The target is an MmcQ/YjbR family DNA-binding protein from Pantoea: MTKTVTAILPGDVVQVINVDDKDDQANFRGDNGAVLSLPIVPYDVDGQQHHISIYSDDIPDERIKEAIRTGR

The starting binder is a nanobody of 113 residues: QVQLQESGGGLVQAGGSLRLSCAASGNTSSIHWMGWYRQAPGKEREFVAAINRGGNPSYADSVKGRFTISRDNAKNTVYLQMNSLKPEDTAVYYCASIFSGYWGQGTQVTVSS

Co-folded model of the target and the binder:
Amino acid sequence: MTKTVTAILPGDVVQVINVDDKDDQANFRGDNGAVLSLPIVPYDVDGQQHHISIYSDDIPDERIKEAIRTGR
Amino acid sequence: QVQLQESGGGLVQAGGSLRLSCAASGNTSSIHWMGWYRQAPGKEREFVAAINRGGNPSYADSVKGRFTISRDNAKNTVYLQMNSLKPEDTAVYYCASIFSGYWGQGTQVTVSS
């Protein structure tokens, strides 16, 4: 089974990917081919569980919610 | 750099409760997301619960309704209240600064039947 992860990457770039349900890390490819590995964390929005992976600890909750809702 | 110090682990009978604490010290202003992971013997480390600075909690399915994560921002401390404990909750519990990569040394929780 897979789960959908909403990622916020450097440059405020949003990606929506599917990973294995058991994965606790998501991998993202940068422009230079380098791989960024980020933790996956459950995140509740309006009583519904989502999964996020964010590049910076200080991204505000409202930005995270926007990324989940819009994919951008 | 940040240091994380867990406390509150121990031996408890099934159905009982424990409260874990994780005190953060050092350059804590850059830490928004704190949480707990656990690792049972012979198993992979697994996510338990997380909470951000705004107080938004999240839980693994296996602990929902039994565990409550909370934080005291003035003390830079995160708590895990564990109720209705089961033998399968037996593990070393680790505090983590999830997106900043700092880890505590772990505290043993043992639930006997």

The site on the target has two kinds of surface. Its strands display a largely hydrophobic patch of P39, V41, P42, Y43, I52 and I54, and around it lie the acidic D24, D44, D57, D58 and D61. The starting nanobody meets the patch with W33 in CDR1, F47 in the framework, and I98 and F99 in CDR3, while CDR2 supplies hydrogen bonds.

All structures and binding effects here come from computer models and have not been measured. Each candidate is made from, and compared with, the best design so far, called the template. Residues are numbered sequentially along each chain, without an antibody numbering scheme. Below, they belong to the binder unless identified as the target's.

## Candidate 1: S58V

Changing S to V at position 58, in CDR2, is predicted to destabilize the complex. Serine rests against target P42 and hydrogen-bonds to its backbone. Valine is bulkier and has no hydroxyl for that bond, which may be the trouble, though the model finds no reliable placement for this candidate. The starting design stays as the template.

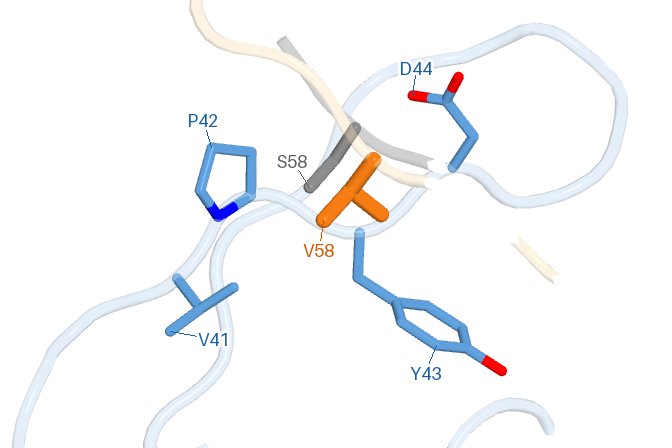
S58V beside target V41, P42, Y43 and D44, with the old side chain in gray, the new one in orange and target residues in blue. Each close-up shows one of several predicted models, with close polar atoms joined by dashes; the description keeps to bonds found in a majority of the models.

## Candidate 2: N52R

With N changed to R at position 52, also in CDR2, the modelled interface improves greatly. Asparagine offers target D61 a neutral hydrogen bond, whereas the long, positively charged arginine lies against it and forms a salt bridge. That charge pairing is the likely source of the gain. Elsewhere, W33 reaches target I54 and K64 hydrogen-bonds to target Q49. This becomes the template.

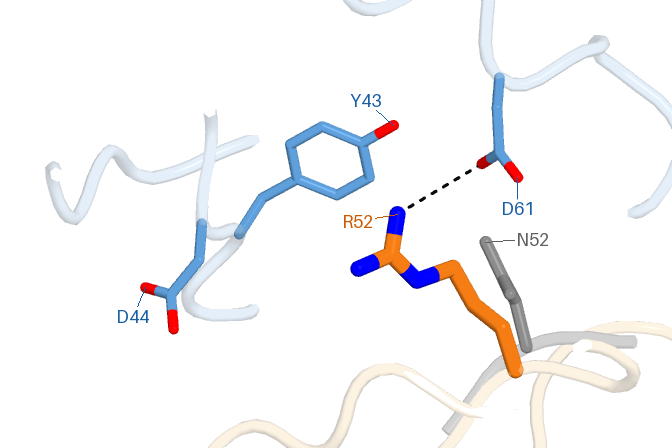
N52R with target Y43, D44 and D61.

## Candidate 3: F99T

F to T at position 99, in CDR3, gives a poorer predicted binder. The phenylalanine ring spans target P39, V41, I54 and D57. Threonine keeps only the aspartate, adding a hydrogen bond to its backbone, and W33 loses touch with target Y43. New hydrogen bonds from CDR2 apparently cannot repay the lost hydrophobic contact, so F99 stays.

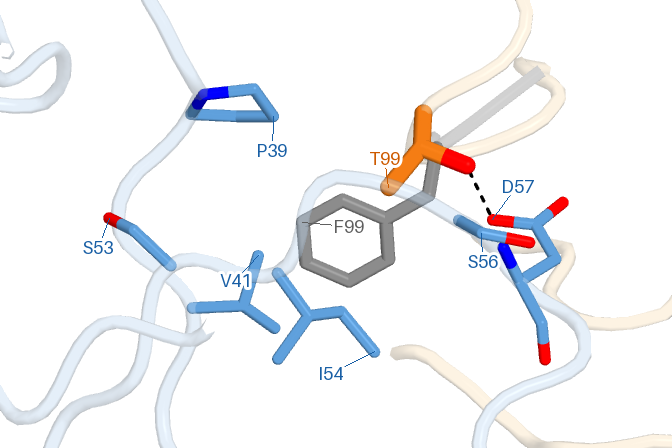
F99T among target P39, V41, I54 and D57.

## Candidate 4: R52E and S58I

Together, R to E at position 52 and S to I at position 58 are strongly disfavored by the calculation. No dependable bound structure emerges. Glutamate would put a negative charge beside target D61, and isoleucine cannot make serine's hydrogen bond to target P42. Either could hurt, and neither is kept.

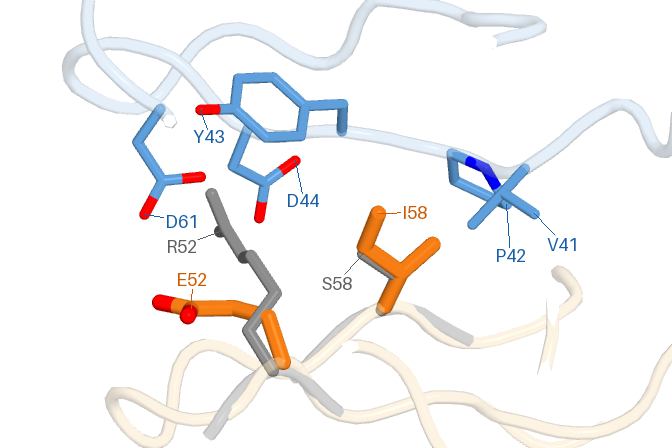
R52E and S58I laid onto the template's pose, near target P42, Y43, D44 and D61.

## Candidate 5: R52L

R to L at position 52 is predicted to destabilize the complex severely. The model cannot settle on how this candidate sits, so there are no new contacts to inspect. Leucine carries no charge to repel target D61, which suggests that giving up the salt bridge is costly in itself. R52 remains.

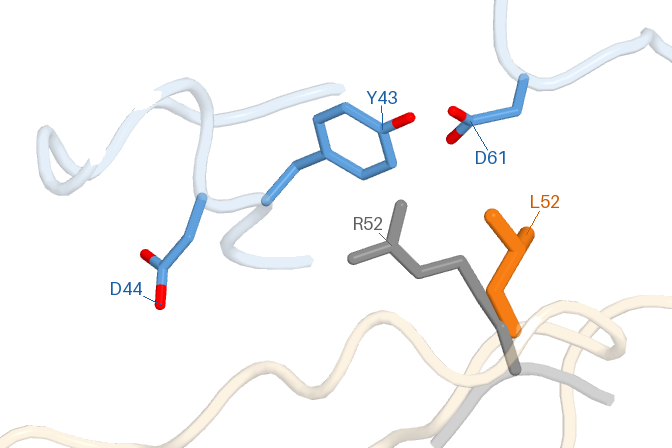
R52L near target Y43, D44 and D61.

## Candidate 6: W33Y and R52I

Combining W to Y at position 33 with R to I at position 52 makes a much poorer predicted binder, and both are dropped. Its position on the target is uncertain. In the template, tryptophan covers target V41, Y43, I52, I54 and D57, a wide spread for tyrosine's smaller ring. But isoleucine also removes the charge facing target D61, so tyrosine's own effect is unknown.

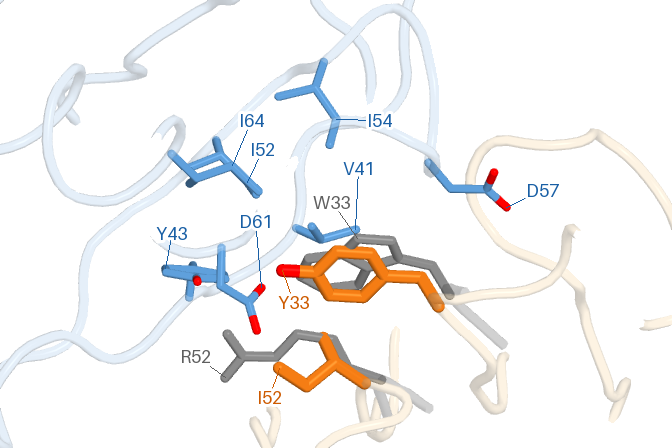
W33Y and R52I with target V41, Y43, I52, I54, D57 and D61.

## Candidate 7: H32N

The calculation favors H to N at position 32, in CDR1, and N32 enters the template. Both residues lie against target D57 and hydrogen-bond to it through their own backbone, an interaction that needs no particular side chain. The contacts do not explain the gain.

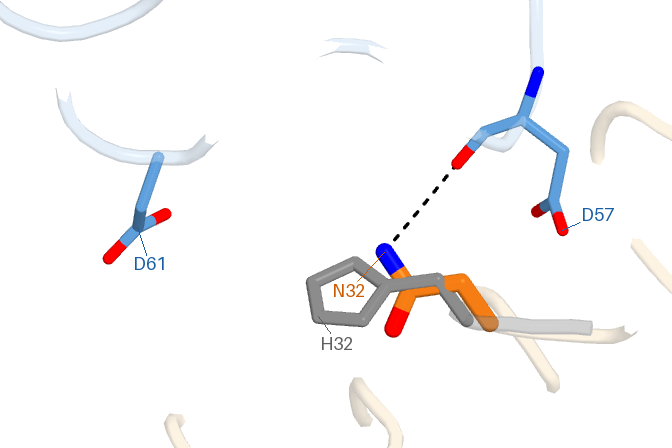
H32N beside target D57 and D61.

## Candidate 8: P57L

When P changes to L at position 57, in CDR2, the modelled interface deteriorates. Either residue only grazes target D44. Elsewhere, N32 gains a hydrogen bond to target D57 and N56 meets target Y43, but W33 loses target I54. The cost may be indirect, through a shift in how the loops sit. Proline is retained.

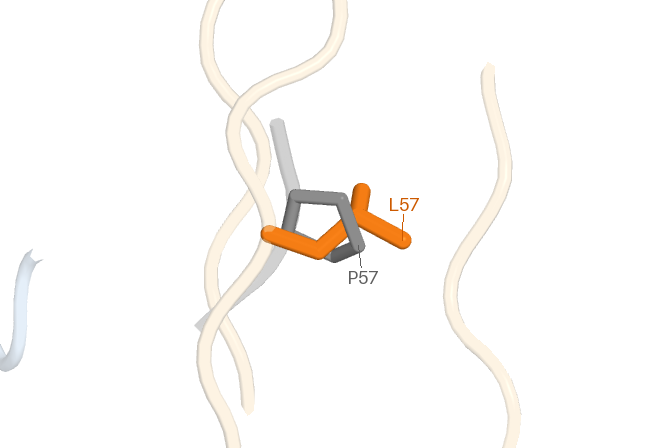
P57L, with no target residue close enough to be drawn.

## Candidate 9: I98K and S100R

I to K at position 98 and S to R at position 100 are jointly predicted to destabilize the complex by a wide margin. The candidate has no convincing placement, and the template stands. S100 only skims target D57, but I98 sits against target P39 and V41, where a lysine would find no opposite charge. That mismatch is a plausible cause, although the two CDR3 changes cannot be separated.

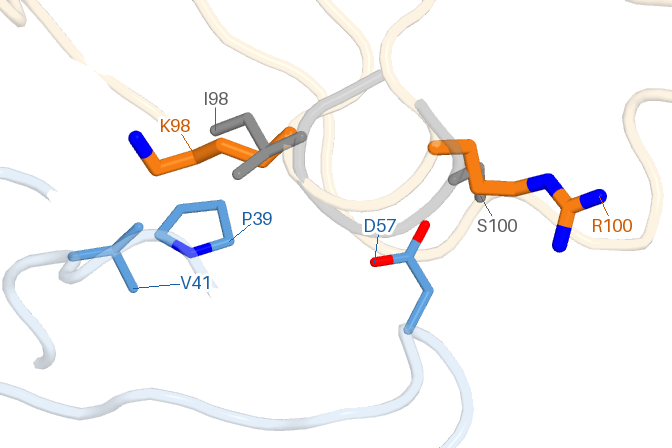
I98K and S100R with target P39, V41 and D57.

## Candidate 10: Y59R

Y to R at position 59, in CDR2, is disfavored by the calculation. Tyrosine makes faint contact with target P42, and arginine makes equally faint contact with target P42 and Q49. The added charge finds no salt bridge, but these contacts otherwise say little about the loss. Y59 stays.

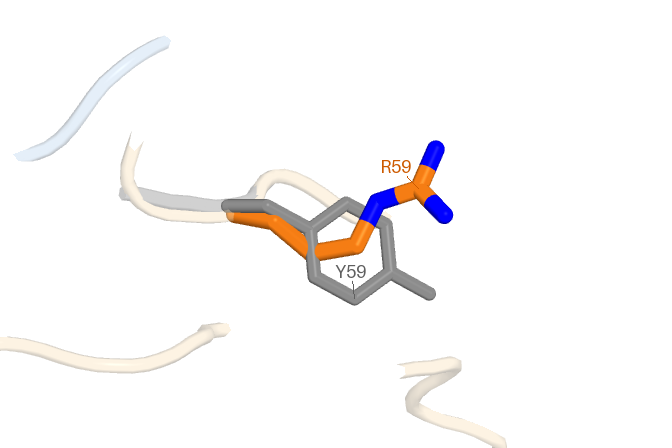
Y59R, with no target residue near enough to show.

## Candidate 11: N32H and S100K

Changing N back to H at position 32, along with S to K at position 100, leaves predicted binding about the same. Histidine keeps the backbone hydrogen bond to target D57, adds a side-chain bond to it and touches target D58. Lysine lies closer against target D57 than serine does, yet forms no salt bridge. Since asparagine was preferred in candidate 7, the changes may offset each other. The template is unchanged.

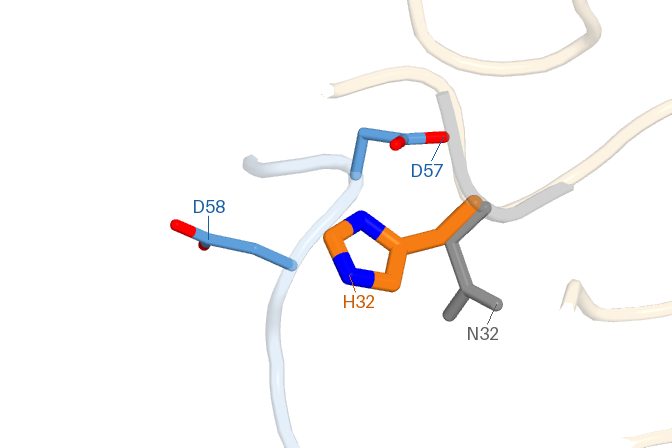
N32H beside target D57 and D58.

## Candidate 12: S58G and S100L

S to G at position 58 with S to L at position 100 yields a better predicted binder. Glycine gives up the hydrogen bond to target P42 and most of that contact, while leucine settles against target D57. Meanwhile, A50 replaces F47 against target V41, and N56 bonds to the backbone of target D44. Removing a side chain may let CDR2 sit differently as leucine adds surface, but neither change can be credited alone. Both carry forward.

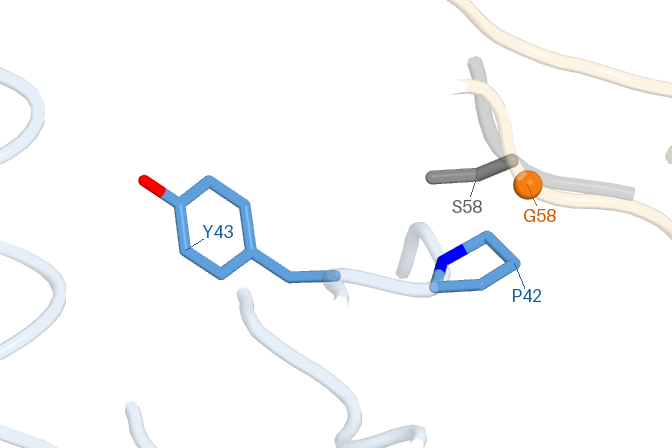
S58G next to target P42 and Y43.

## Candidate 13: N32Y and P57K

The pairing of N to Y at position 32 and P to K at position 57 is predicted to stabilize the complex, and becomes the template. Tyrosine loses asparagine's bond to the backbone of target D57 but keeps the one from its own backbone, and its broad ring extends to target D58. Lysine merely brushes target D44.

Further off, R45 forms a salt bridge with target D24, W33 gains contact with target D57, and the Y59 backbone bonds to target Q49. The benefit may therefore be spread across the interface.

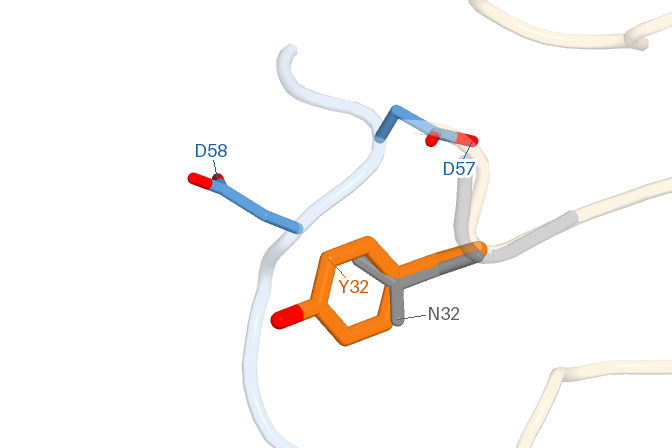
N32Y with target D57 and D58.

## Candidate 14: F99R

With F changed to R at position 99, the modelled interface deteriorates sharply. Arginine forms a salt bridge with target D57 and bonds to the backbone of target Y55, but abandons target V41 and I54. The backbones of Y32 and W33 lose their bonds to target D57, and W33 also leaves target I54. A new salt bridge seems a poor trade for hydrophobic cover and established hydrogen bonds. F99 is kept.

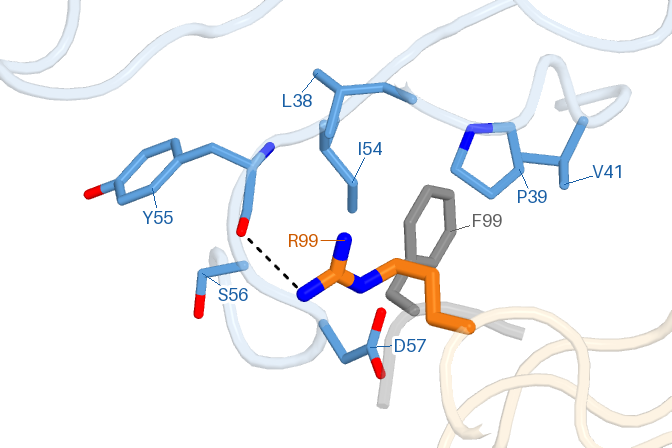
F99R among target P39, V41, I54, Y55 and D57.

## Candidate 15: W33H and G58V

The calculation strongly disfavors W to H at position 33 combined with G to V at position 58. Histidine preserves the backbone bond to target D57, but the smaller, more polar ring loses all of tryptophan's packing. Valine gains contact with target P42, Y43, D44 and Q49, while A50 and N56 lose packing and the R45 salt bridge breaks. Uncovering the patch probably matters, though valine at 58 was also disfavored in candidate 1. Neither change is adopted.

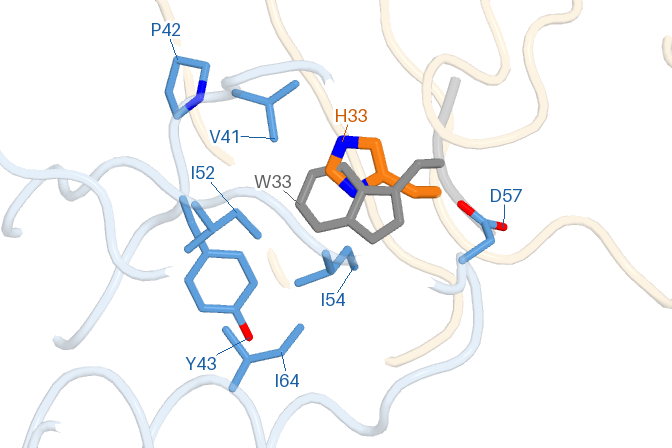
W33H facing target V41, Y43, I52, I54 and D57.

## Candidate 16: Y59N and F99L

Y to N at position 59 plus F to L at position 99 produces a far poorer predicted binder, so the template holds. Position 59 keeps its backbone bond to target Q49. Leucine touches target P39, S56 and D57 but misses target V41 and I54, and W33 loses target Y43. This echoes the other substitutions at 99 and suggests that hydrophobicity is insufficient without the ring's reach, though Y59N may share the cost.

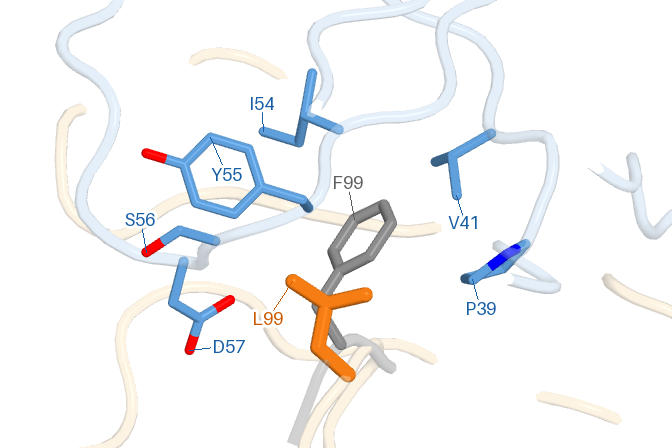
F99L with target P39, V41, I54, S56 and D57.

## Candidate 17: K57N

K to N at position 57 makes little difference to predicted stability. Both residues sit at the margin of target D44, so lysine's charge appears to contribute little here. The template keeps K57.

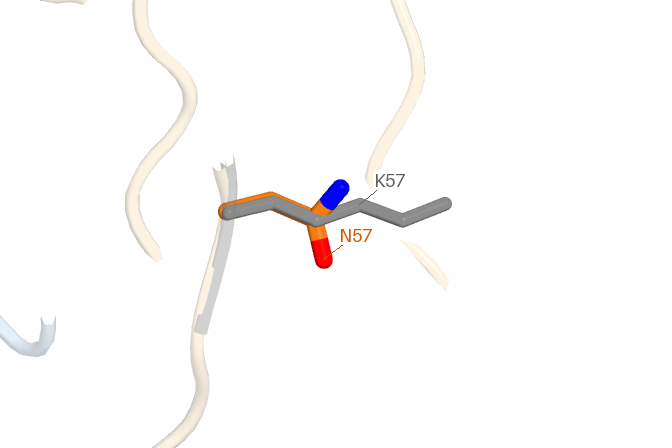
K57N, with no target residue within drawing distance.

## Candidate 18: N56S

N to S at position 56, in CDR2, is predicted to destabilize the complex greatly. Asparagine lies against target Y43 and D44 and bonds to the latter's backbone. The shorter serine keeps target Y43 but bonds to target D61 instead. W33 also loses target I54, and the R45 salt bridge disappears. Asparagine's reach may help position the wider interface, and N56 stays.

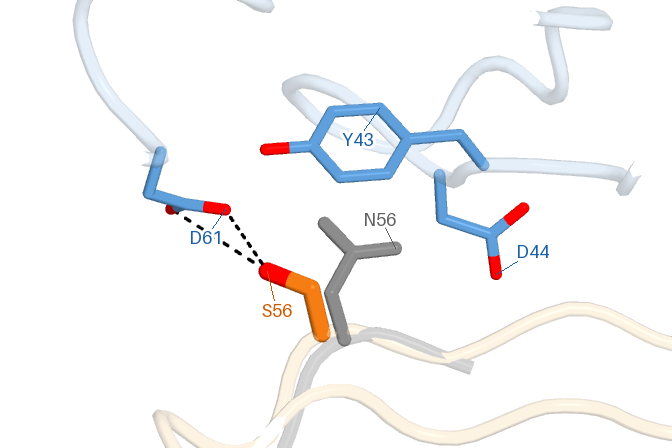
N56S near target Y43, D44 and D61.

## Candidate 19: R52N and G58S

Two reversions, R to N at position 52 and G to S at position 58, are heavily disfavored by the calculation. Serine recovers its bond to target P42. Asparagine hydrogen-bonds to target D61, but lacks arginine's salt bridge and its bond to the backbone of target I59. Y32 and W33 lose some packing too. The result fits the preference for arginine in candidate 2, although serine may contribute. Neither reversion is kept.

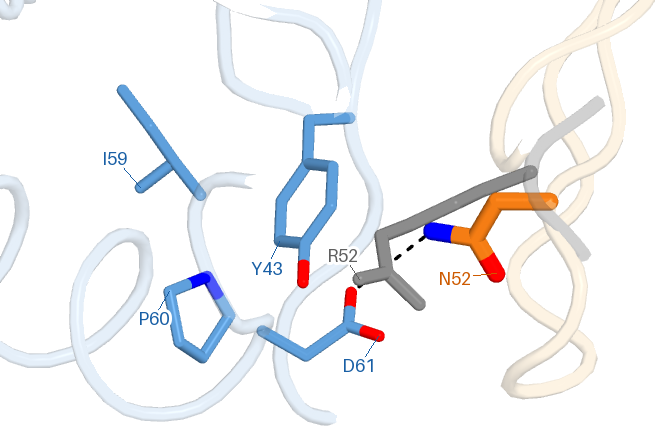
R52N with target Y43, I59, P60 and D61.

## The final design

The best design is candidate 13, a far better predicted binder than the start, with a confidently modelled interface. It carries H32Y, N52R, P57K, S58G and S100L.

Its sequence is: QVQLQESGGGLVQAGGSLRLSCAASGNTSSIYWMGWYRQAPGKEREFVAAIRRGGNKGYADSVKGRFTISRDNAKNTVYLQMNSLKPEDTAVYYCASIFLGYWGQGTQVTVSS

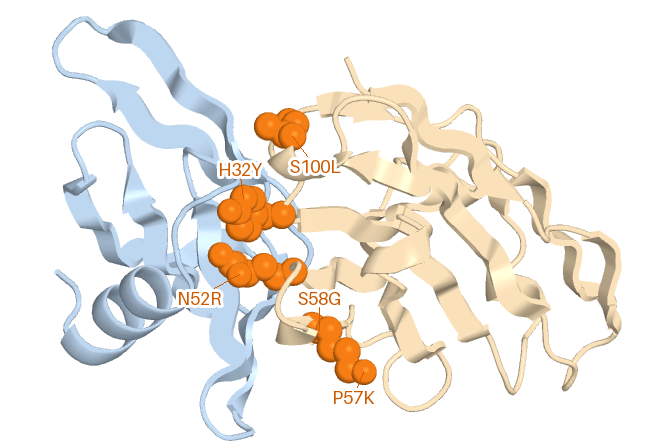
The whole final complex, with the target in pale blue, the binder in pale orange and side chains that differ from the start as orange spheres.

## What this target wants

The predictions favor large aromatic side chains over the target's hydrophobic patch. W33 and F99 both cover target V41 and I54, with the nonpolar I98 alongside. Every candidate that replaces one of these three fares worse, although only position 99 is tested alone.

At the acidic rim, they favor polar groups that reach a specific partner. Arginine at 52, paired with target D61, gives the largest gain, and asparagine at 56, bonded to the backbone of target D44, is much preferred to serine. The backbones of positions 32 and 33 hold target D57, and R45 pairs with target D24. Tyrosine at 32, glycine at 58 and leucine at 100 suit this arrangement, though each arrives with a second change. Position 57 accepts lysine or asparagine about equally.

The calculations argue against neutral or acidic replacements for R52, branched side chains at 58, leucine at 57 and arginine at 59. They also discourage smaller or charged residues over the patch. Acidic as this site is, positive charge is favored where it meets a carboxylate and leaves the hydrophobic contacts intact.